Biochemist: How does a binder grip a greasy patch bordered by negative charge? That is the problem at this site on the addiction module antidote protein from Gammaproteobacteria, and our starting point is an 86-residue helical minibinder.

The target: MALKLEPFNPVEMLETDDEIAHFLAEAYLDDDPAVFVLALGDVVKKKGVAQLARQTGLSRESLYKTFNGRVQPRWDTVHRLLKSLGVKLTVAA

The starting binder: EEAIYDLVMDLLKENFGSEEVVKLARIVLARLIKERGNEEEGILEFLESLARYVRANIDDAENKEENEKVLKQIEELIEKVKKELQ

Predicted starting complex, target first:
């Protein structure tokens, strides 16, 4: 086993909200939905769980459970988080 | 022969074990390459950031010897990339 630390969080290399939004958009395009869930969790950790809990009305416990990798998050949870992060979703035709 | 990009991906796969984490790292790396306008410069920035992360945590884990090996691998790739930039 090579690294026993908390998983390296690549989102820490990103500096601006635009870079973070682009990161989430690219993660969303992956065929595996778990990729987007992980990406969103990394962004939540970077932005601050306490802040996002206040902004979304979700508990900190709920956010930790949502992104612990054991469950698929509810869409209403994801939608609230994206809104609080300022991510604007559109459907391209 | 194997490109430096592929060597970086192999290092990530070996040390994280999660395909999802590797995919996220690839997205960030692609962004760094685009921002720099040069593949080798983007890879260098990524590797230097990864090395800083490992150095900051090298004394913290009971797997210090393994973390030192990973850091050495990263540093070797950094030197390889710097040669490509010359």
């Amino acid at each position: 086993m090579a690294l026993k630390l908390e998983p390296f969080n690549p989102v820490e290399m990103l500096e601006t909200d635009d870079e973070i939004a682009h990161f989430l958009a690219e993660a969303y395009l992956d065929d595996d939905p778990a990729v987007f869930v992980l990406a969103l969790g990394d962004v939540v950790k970077k932005k601050g769980v306490a802040q996002l809990a206040r902004q979304t009305g979700l508990s900190r416990e709920s956010l930790y459970k949502t992104f612990n990798g054991r469950v698929q998050p509810r869409w209403d949870t994801v939608h609230r988080l994206l809104k609080s992060l300022g991510v604007k979703l559109t459907v391209a035709a | 022969e194997e490109a430096i990009y592929d060597l970086v991906m192999d290092l990530l796969k070996e040390n994280f074990g999660s395909e999802e984490v590797v995919k996220l790292a690839r997205i960030v790396l692609a962004r760094l390459i685009k921002e720099r306008g040069n593949e080798e410069e983007g890879i260098l920035e990524f590797l230097e950031s990864l090395a800083r992360y490992v150095r900051a945590n090298i004394d913290d884990a009971e797997n210090k010897e393994e973390n030192e090996k990973v850091l050495k691998q990263i540093e070797e790739l950094i030197e390889k990339v710097k040669k490509e930039l010359q």

Structural biologist: The binder's second and third helices lie against that patch, among the target's aspartates and glutamates. Every structure and outcome here is a computed view of the interface, not a laboratory measurement.

Biochemist: What does S49P do in the binder's third helix?

Structural biologist: It is predicted to be tolerated, without improvement. Proline touches target Met13 as serine does, and binder Leu32 also reaches that methionine. The start remains the running best.

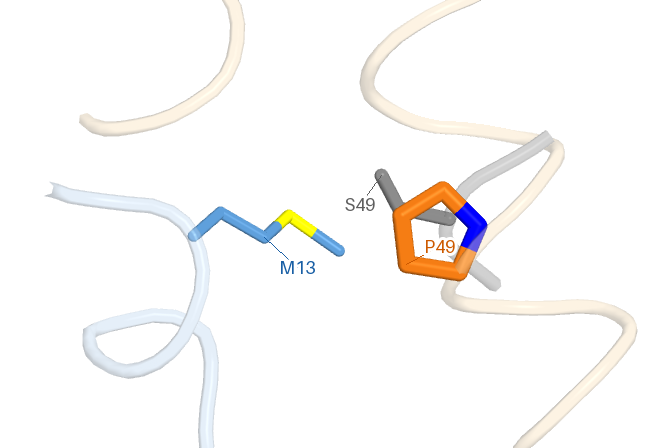
S49P beside target Met13, with the old side chain gray, the new one orange and the target's residues blue. Throughout, dashed lines are the polar contacts of just the one model drawn; some don't hold up in repeat predictions, and the text doesn't count them.

Biochemist: And E66S, in the fourth helix?

Structural biologist: Computed binding holds level, so Glu66 stays. Glutamate grazes target Met1 and Ala2, while serine grazes Leu3 and Lys4, suggesting a peripheral position. Binder Asn15 gains a backbone-to-backbone hydrogen bond with target Leu5, to no evident benefit.

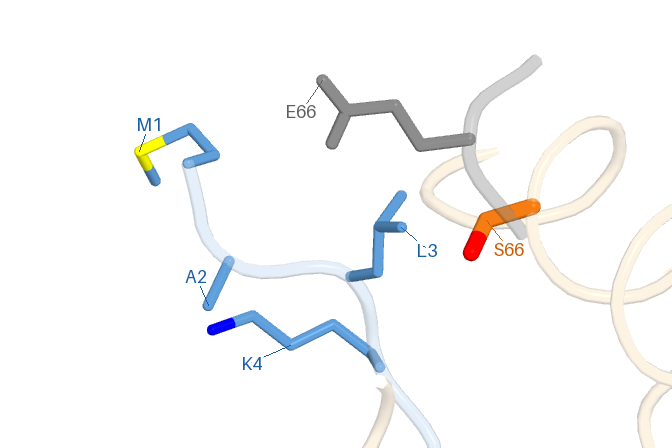
E66S with target Met1, Ala2, Leu3 and Lys4.

Biochemist: How about L50M, in the third helix?

Structural biologist: This mutant ranks about the same and is set aside. Either side chain rests on target Phe8, which seems to accept both nonpolar partners. Binder Asn67 also meets target Leu3.

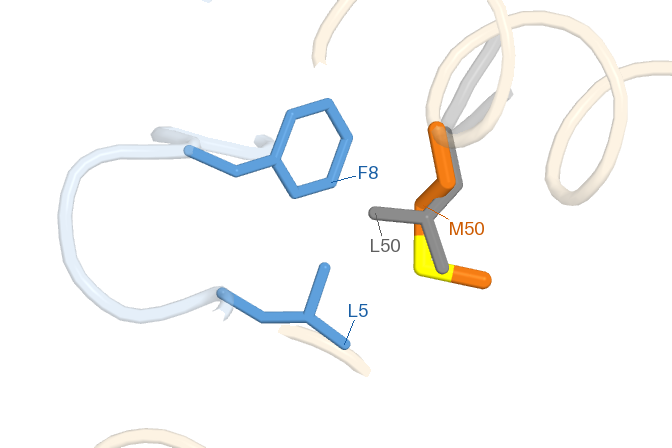
L50M near target Leu5 and Phe8.

Biochemist: What happens with F46L and N57H in that helix?

Structural biologist: The pair is predicted to bind far worse and is dropped. Originally, binder Phe46 lies against target Met13, while Asn57 has no consistent partner. The mutant cannot be placed reliably on the target. I suspect the lost aromatic ring, but neither change is isolated.

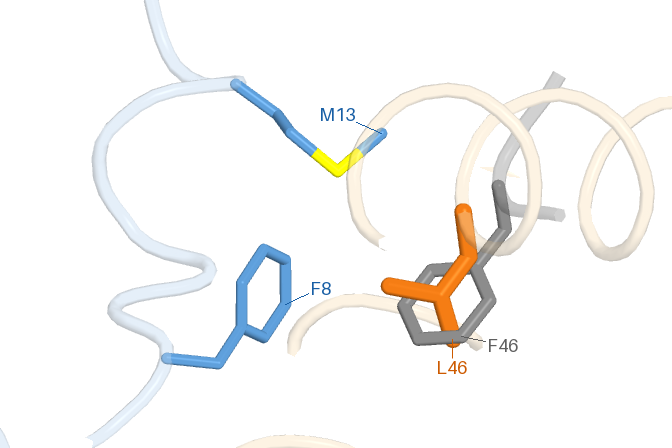
F46L with target Phe8 and Met13.

Biochemist: And S49N together with Y53A?

Structural biologist: Their ranking is essentially unchanged, so the start stands. Binder Asn49 keeps the contact with target Met13. Trimming Tyr53, also in the third helix, loses target Leu5 but retains Phe8, so the tyrosine ring appears dispensable in this pairing.

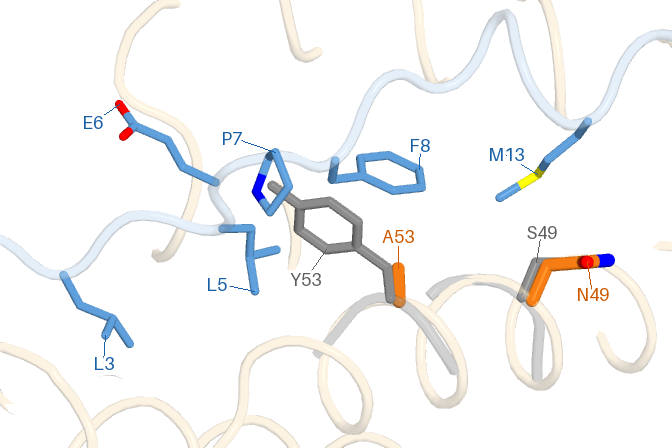
S49N and Y53A with target residues including Leu5, Phe8 and Met13.

Biochemist: What about E35T, in the second helix?

Structural biologist: Computed binding goes up, making this the running best. Binder Glu35 puts a negative charge beside target Glu19, whereas threonine nestles against that glutamate and hydrogen-bonds to it, plausibly replacing repulsion with attraction. Binder Arg31 also gains target Leu14 and His22, and binder Glu20 reaches target Leu38.

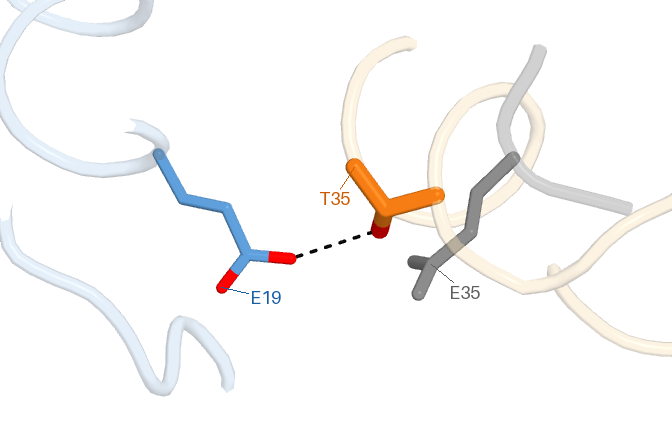
E35T beside target Glu19.

Biochemist: On that background, what do E45D and S49N do?

Structural biologist: Together they rank higher, and both are carried forward. In the third helix, Glu45 sits near target Glu15, while the shorter aspartate makes no persistent contact, which may ease repulsion. Binder Asn49 still touches target Met13. Neither change can take sole credit, and the gain comes despite binder Arg36 losing salt bridges to target Glu15 and Glu19.

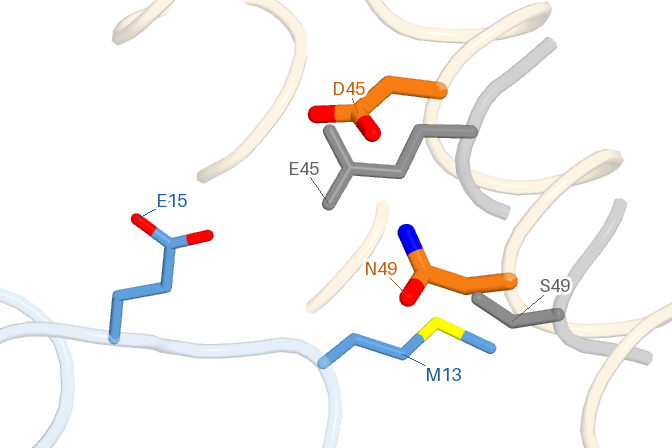
E45D and S49N with target Met13 and Glu15.

Biochemist: What does F46Q do alone?

Structural biologist: It is predicted to be severely damaging, so Phe46 stays. With polar glutamine replacing the ring against target Met13, no dependable bound arrangement emerges. Methionine's sulfur pairs well with aromatic faces, and the ring might also support the binder's own fold.

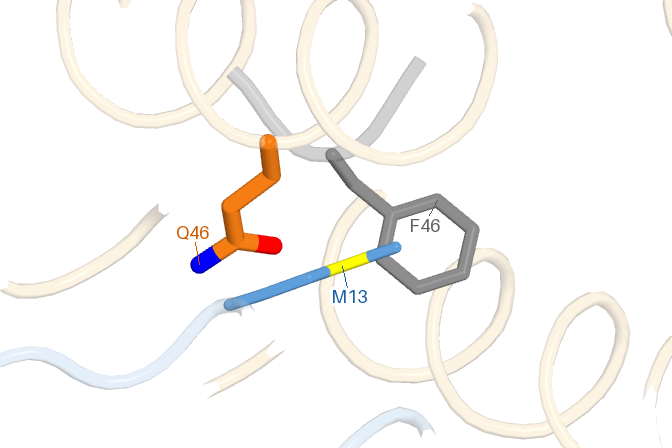
F46Q overlaid on the earlier design's pose, beside target Met13.

Biochemist: And F46Q combined with N67A?

Structural biologist: This mutant also ranks far lower and is discarded. In the running best, fourth-helix Asn67 only brushes target Leu3 and Leu5. The mutant's placement is uncertain, and losing the ring against target Met13 is probably explanation enough.

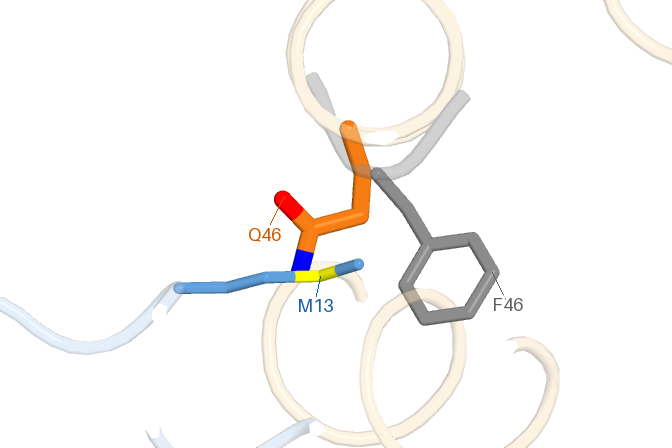
F46Q from the double mutant, laid onto the earlier pose near target Met13.

Biochemist: How do L24V and V70M fare?

Structural biologist: They are predicted to bind better and join the running best. Second-helix Val24, though smaller than leucine, covers the same nonpolar target residues: Phe23, Leu38 and Ala39. Fourth-helix Met70 gives up valine's faint contact with target Leu3. Binder Lys23 now meets target Val35, and binder Arg31 forms a salt bridge with target Glu26. Perhaps the second helix settles differently, but the two contributions cannot be separated.

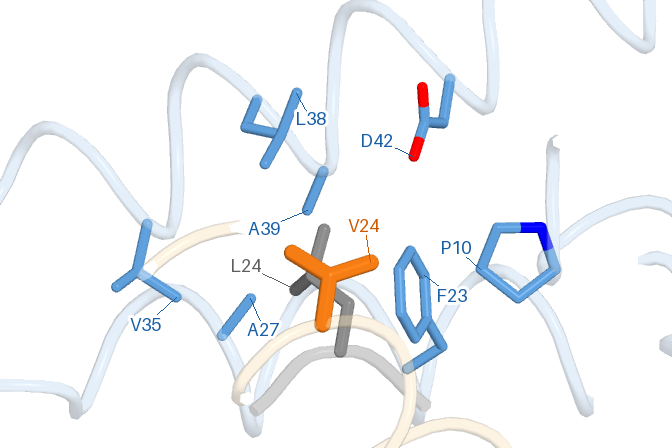
L24V among target residues including Phe23, Leu38 and Ala39.

Biochemist: What about R31Y, in the second helix?

Structural biologist: Computed binding goes down sharply, so Arg31 is retained. Arginine lies along target His22 and Phe23 and pairs with Glu26. Tyrosine instead contacts target Leu14, Glu19 and His22, hydrogen-bonding to Glu19. Meanwhile, binder Thr35 loses its own bond to that glutamate, and binder Leu32 leaves target Met13. A neutral ring seems a poor substitute for a flexible cation beside these acids.

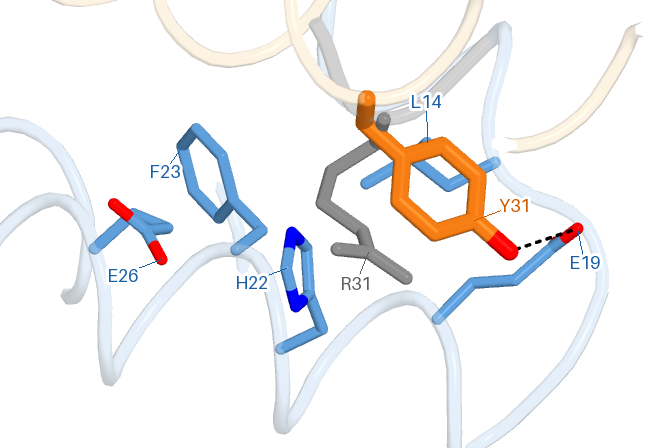
R31Y with target Leu14, Glu19, His22, Phe23 and Glu26.

Biochemist: And L50K with Y53M?

Structural biologist: That mutant ranks much lower and is not kept. Binder Leu50 and Tyr53 both lean on target Phe8, with the tyrosine hydrogen-bonding to its backbone, but the mutant has no trustworthy placement. Since Met50 and Ala53 are tolerated in earlier mutants, lysine's charge in a nonpolar contact is the likelier cause, though unproven.

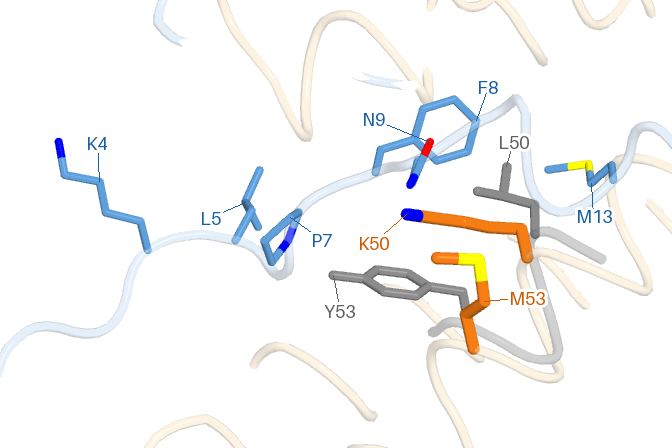
L50K and Y53M with target residues including Leu5, Phe8 and Met13.

Biochemist: What does E66Y do?

Structural biologist: It is predicted to be neutral, leaving the running best unchanged. Binder Glu66 has no stable partner here, and tyrosine merely skims target Lys4, while binder Asn15 picks up target Leu5. As with serine, the position looks too marginal to matter.

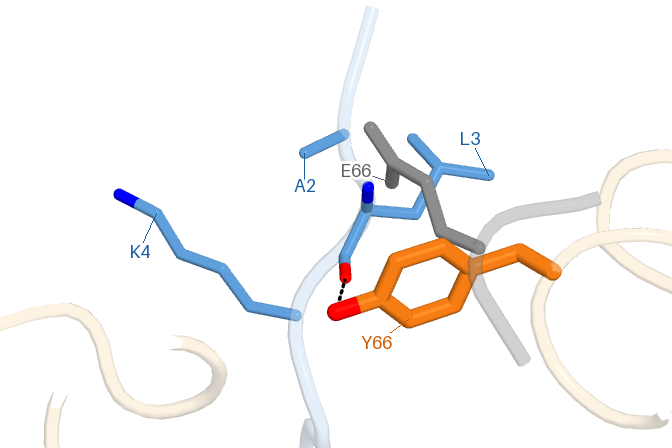
E66Y near target Ala2, Leu3 and Lys4.

Biochemist: And F46Q on the present running best?

Structural biologist: Again it is predicted to bind far worse and is rejected. Without the ring against target Met13, the complex cannot be modelled with confidence, so binder Val24 and Met70 apparently offer no rescue.

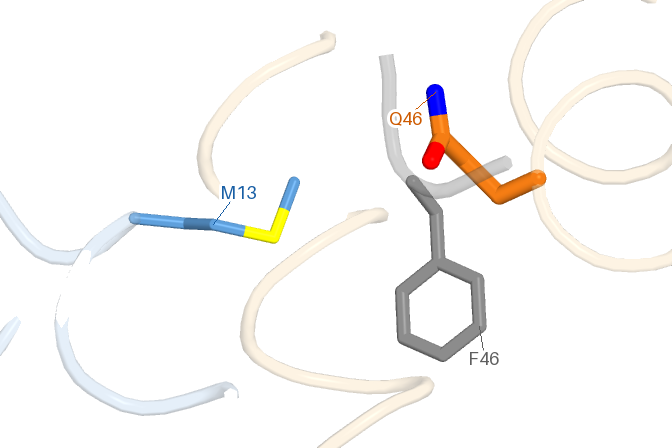
F46Q next to target Met13.

Biochemist: What about A30Q, in the second helix?

Structural biologist: This change is predicted to be advantageous and enters the running best. Alanine scarcely reaches target Glu26, and glutamine holds no lasting contact, so its own contacts do not explain the gain. The effect may be indirect: binder Arg31 and Thr35 now press against target Glu19, and binder Arg36 forms a salt bridge with target Glu15.

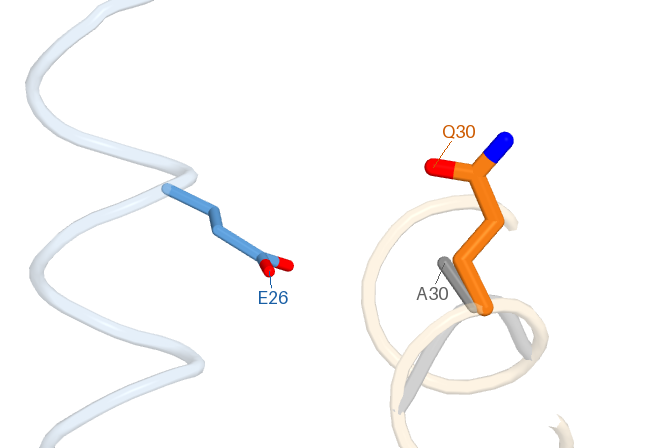
A30Q near target Glu26.

Biochemist: How do V21I and F46A fare together?

Structural biologist: Computed binding goes down steeply, and neither is kept. Second-helix Val21 only just reaches target Leu38, whereas binder Phe46 sits against target Met13. The mutant's position is unresolved. Ring loss fits every other substitution of Phe46, although isoleucine could contribute.

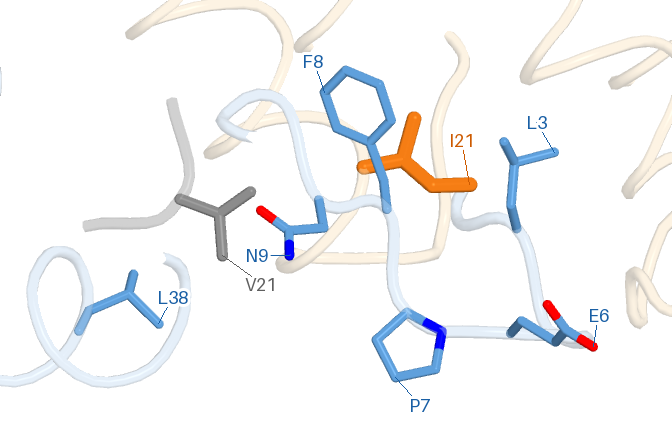
V21I overlaid on the earlier design's pose, with target residues including Phe8 and Leu38.

Biochemist: And I27E, in the second helix?

Structural biologist: It ranks lower, so Ile27 stays. Isoleucine covers target Phe23, Glu26 and Ala27. Glutamate keeps only the Phe23 packing and brings its charge close to Glu26, probably repelling it. Binder Thr35 also loses its packing against target Glu19, and binder Arg36 loses its salt bridges to target Glu15 and Glu19.

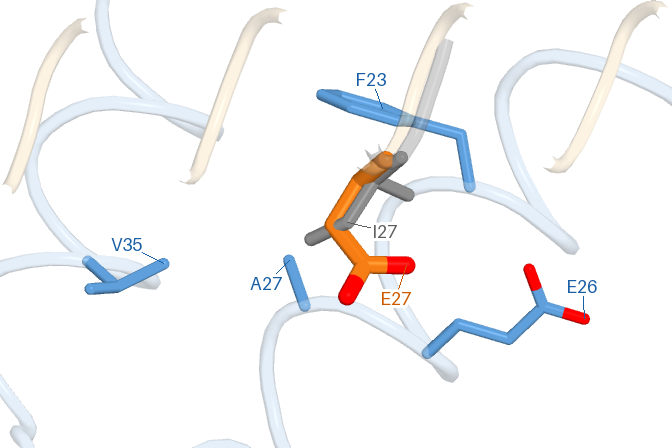
I27E with target Phe23, Glu26, Ala27 and Val35.

Biochemist: What does A61N do, in a binder loop?

Structural biologist: Computed binding stays about level, and the change is not adopted. Neither side chain engages the target. Elsewhere, binder Arg31 trades target Leu14 and Glu19 for Phe23, and binder Arg36 loses its bridge to target Glu15, suggesting that this bridge is not essential.

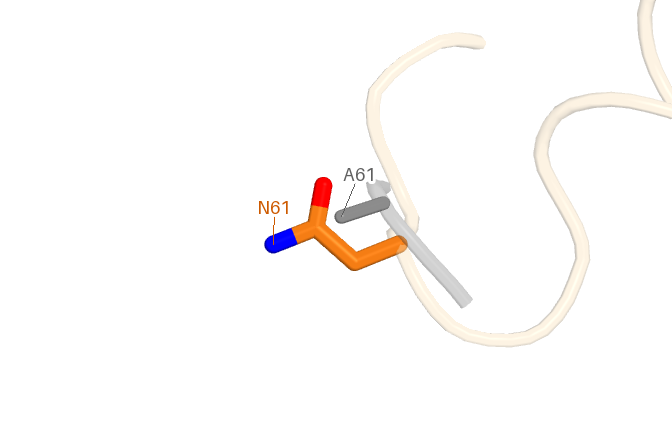
A61N, with no target residue close enough to be drawn.

Biochemist: Which design is best overall?

Structural biologist: The one carrying L24V, A30Q, E35T, E45D, S49N and V70M. It is predicted to bind far better than the start, with a confidently modelled interface.

Its sequence: EEAIYDLVMDLLKENFGSEEVVKVARIVLQRLIKTRGNEEEGILDFLENLARYVRANIDDAENKEENEKMLKQIEELIEKVKKELQ

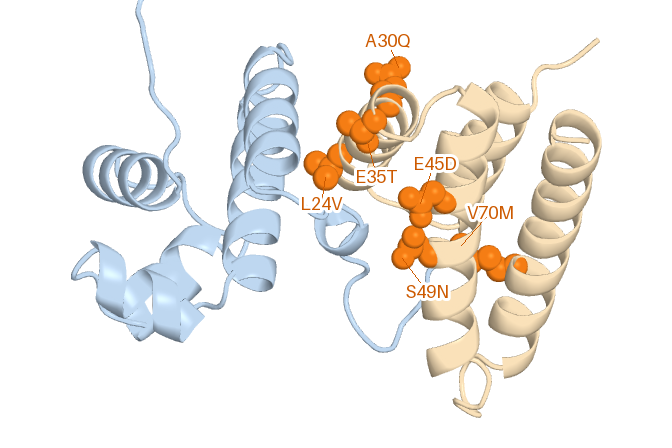
The whole final complex, with the target pale blue, the binder pale orange and side chains that differ from the start as orange spheres.

Biochemist: So what does this target want from a binder?

Structural biologist: The predictions favor a nonpolar center. Binder Val24, Ile27 and Val28 gather around target Phe23. Binder Phe16, Leu50 and Tyr53 meet target Phe8, with methionine acceptable at position 50. Against target Met13, they favor keeping the binder's aromatic Phe46, since every mutant lacking it ranks far lower.

Around that center, they favor positive or neutral polar side chains facing the acids. Binder Arg31 and Lys34 pair with target Glu26, binder Lys23 with target Asp30, and binder Arg36 with target Glu15 and Glu19, while binder Thr35 hydrogen-bonds to target Glu19. They argue against glutamate at binder positions 27 and 35, tyrosine in place of Arg31 and, less certainly, a charge at position 50.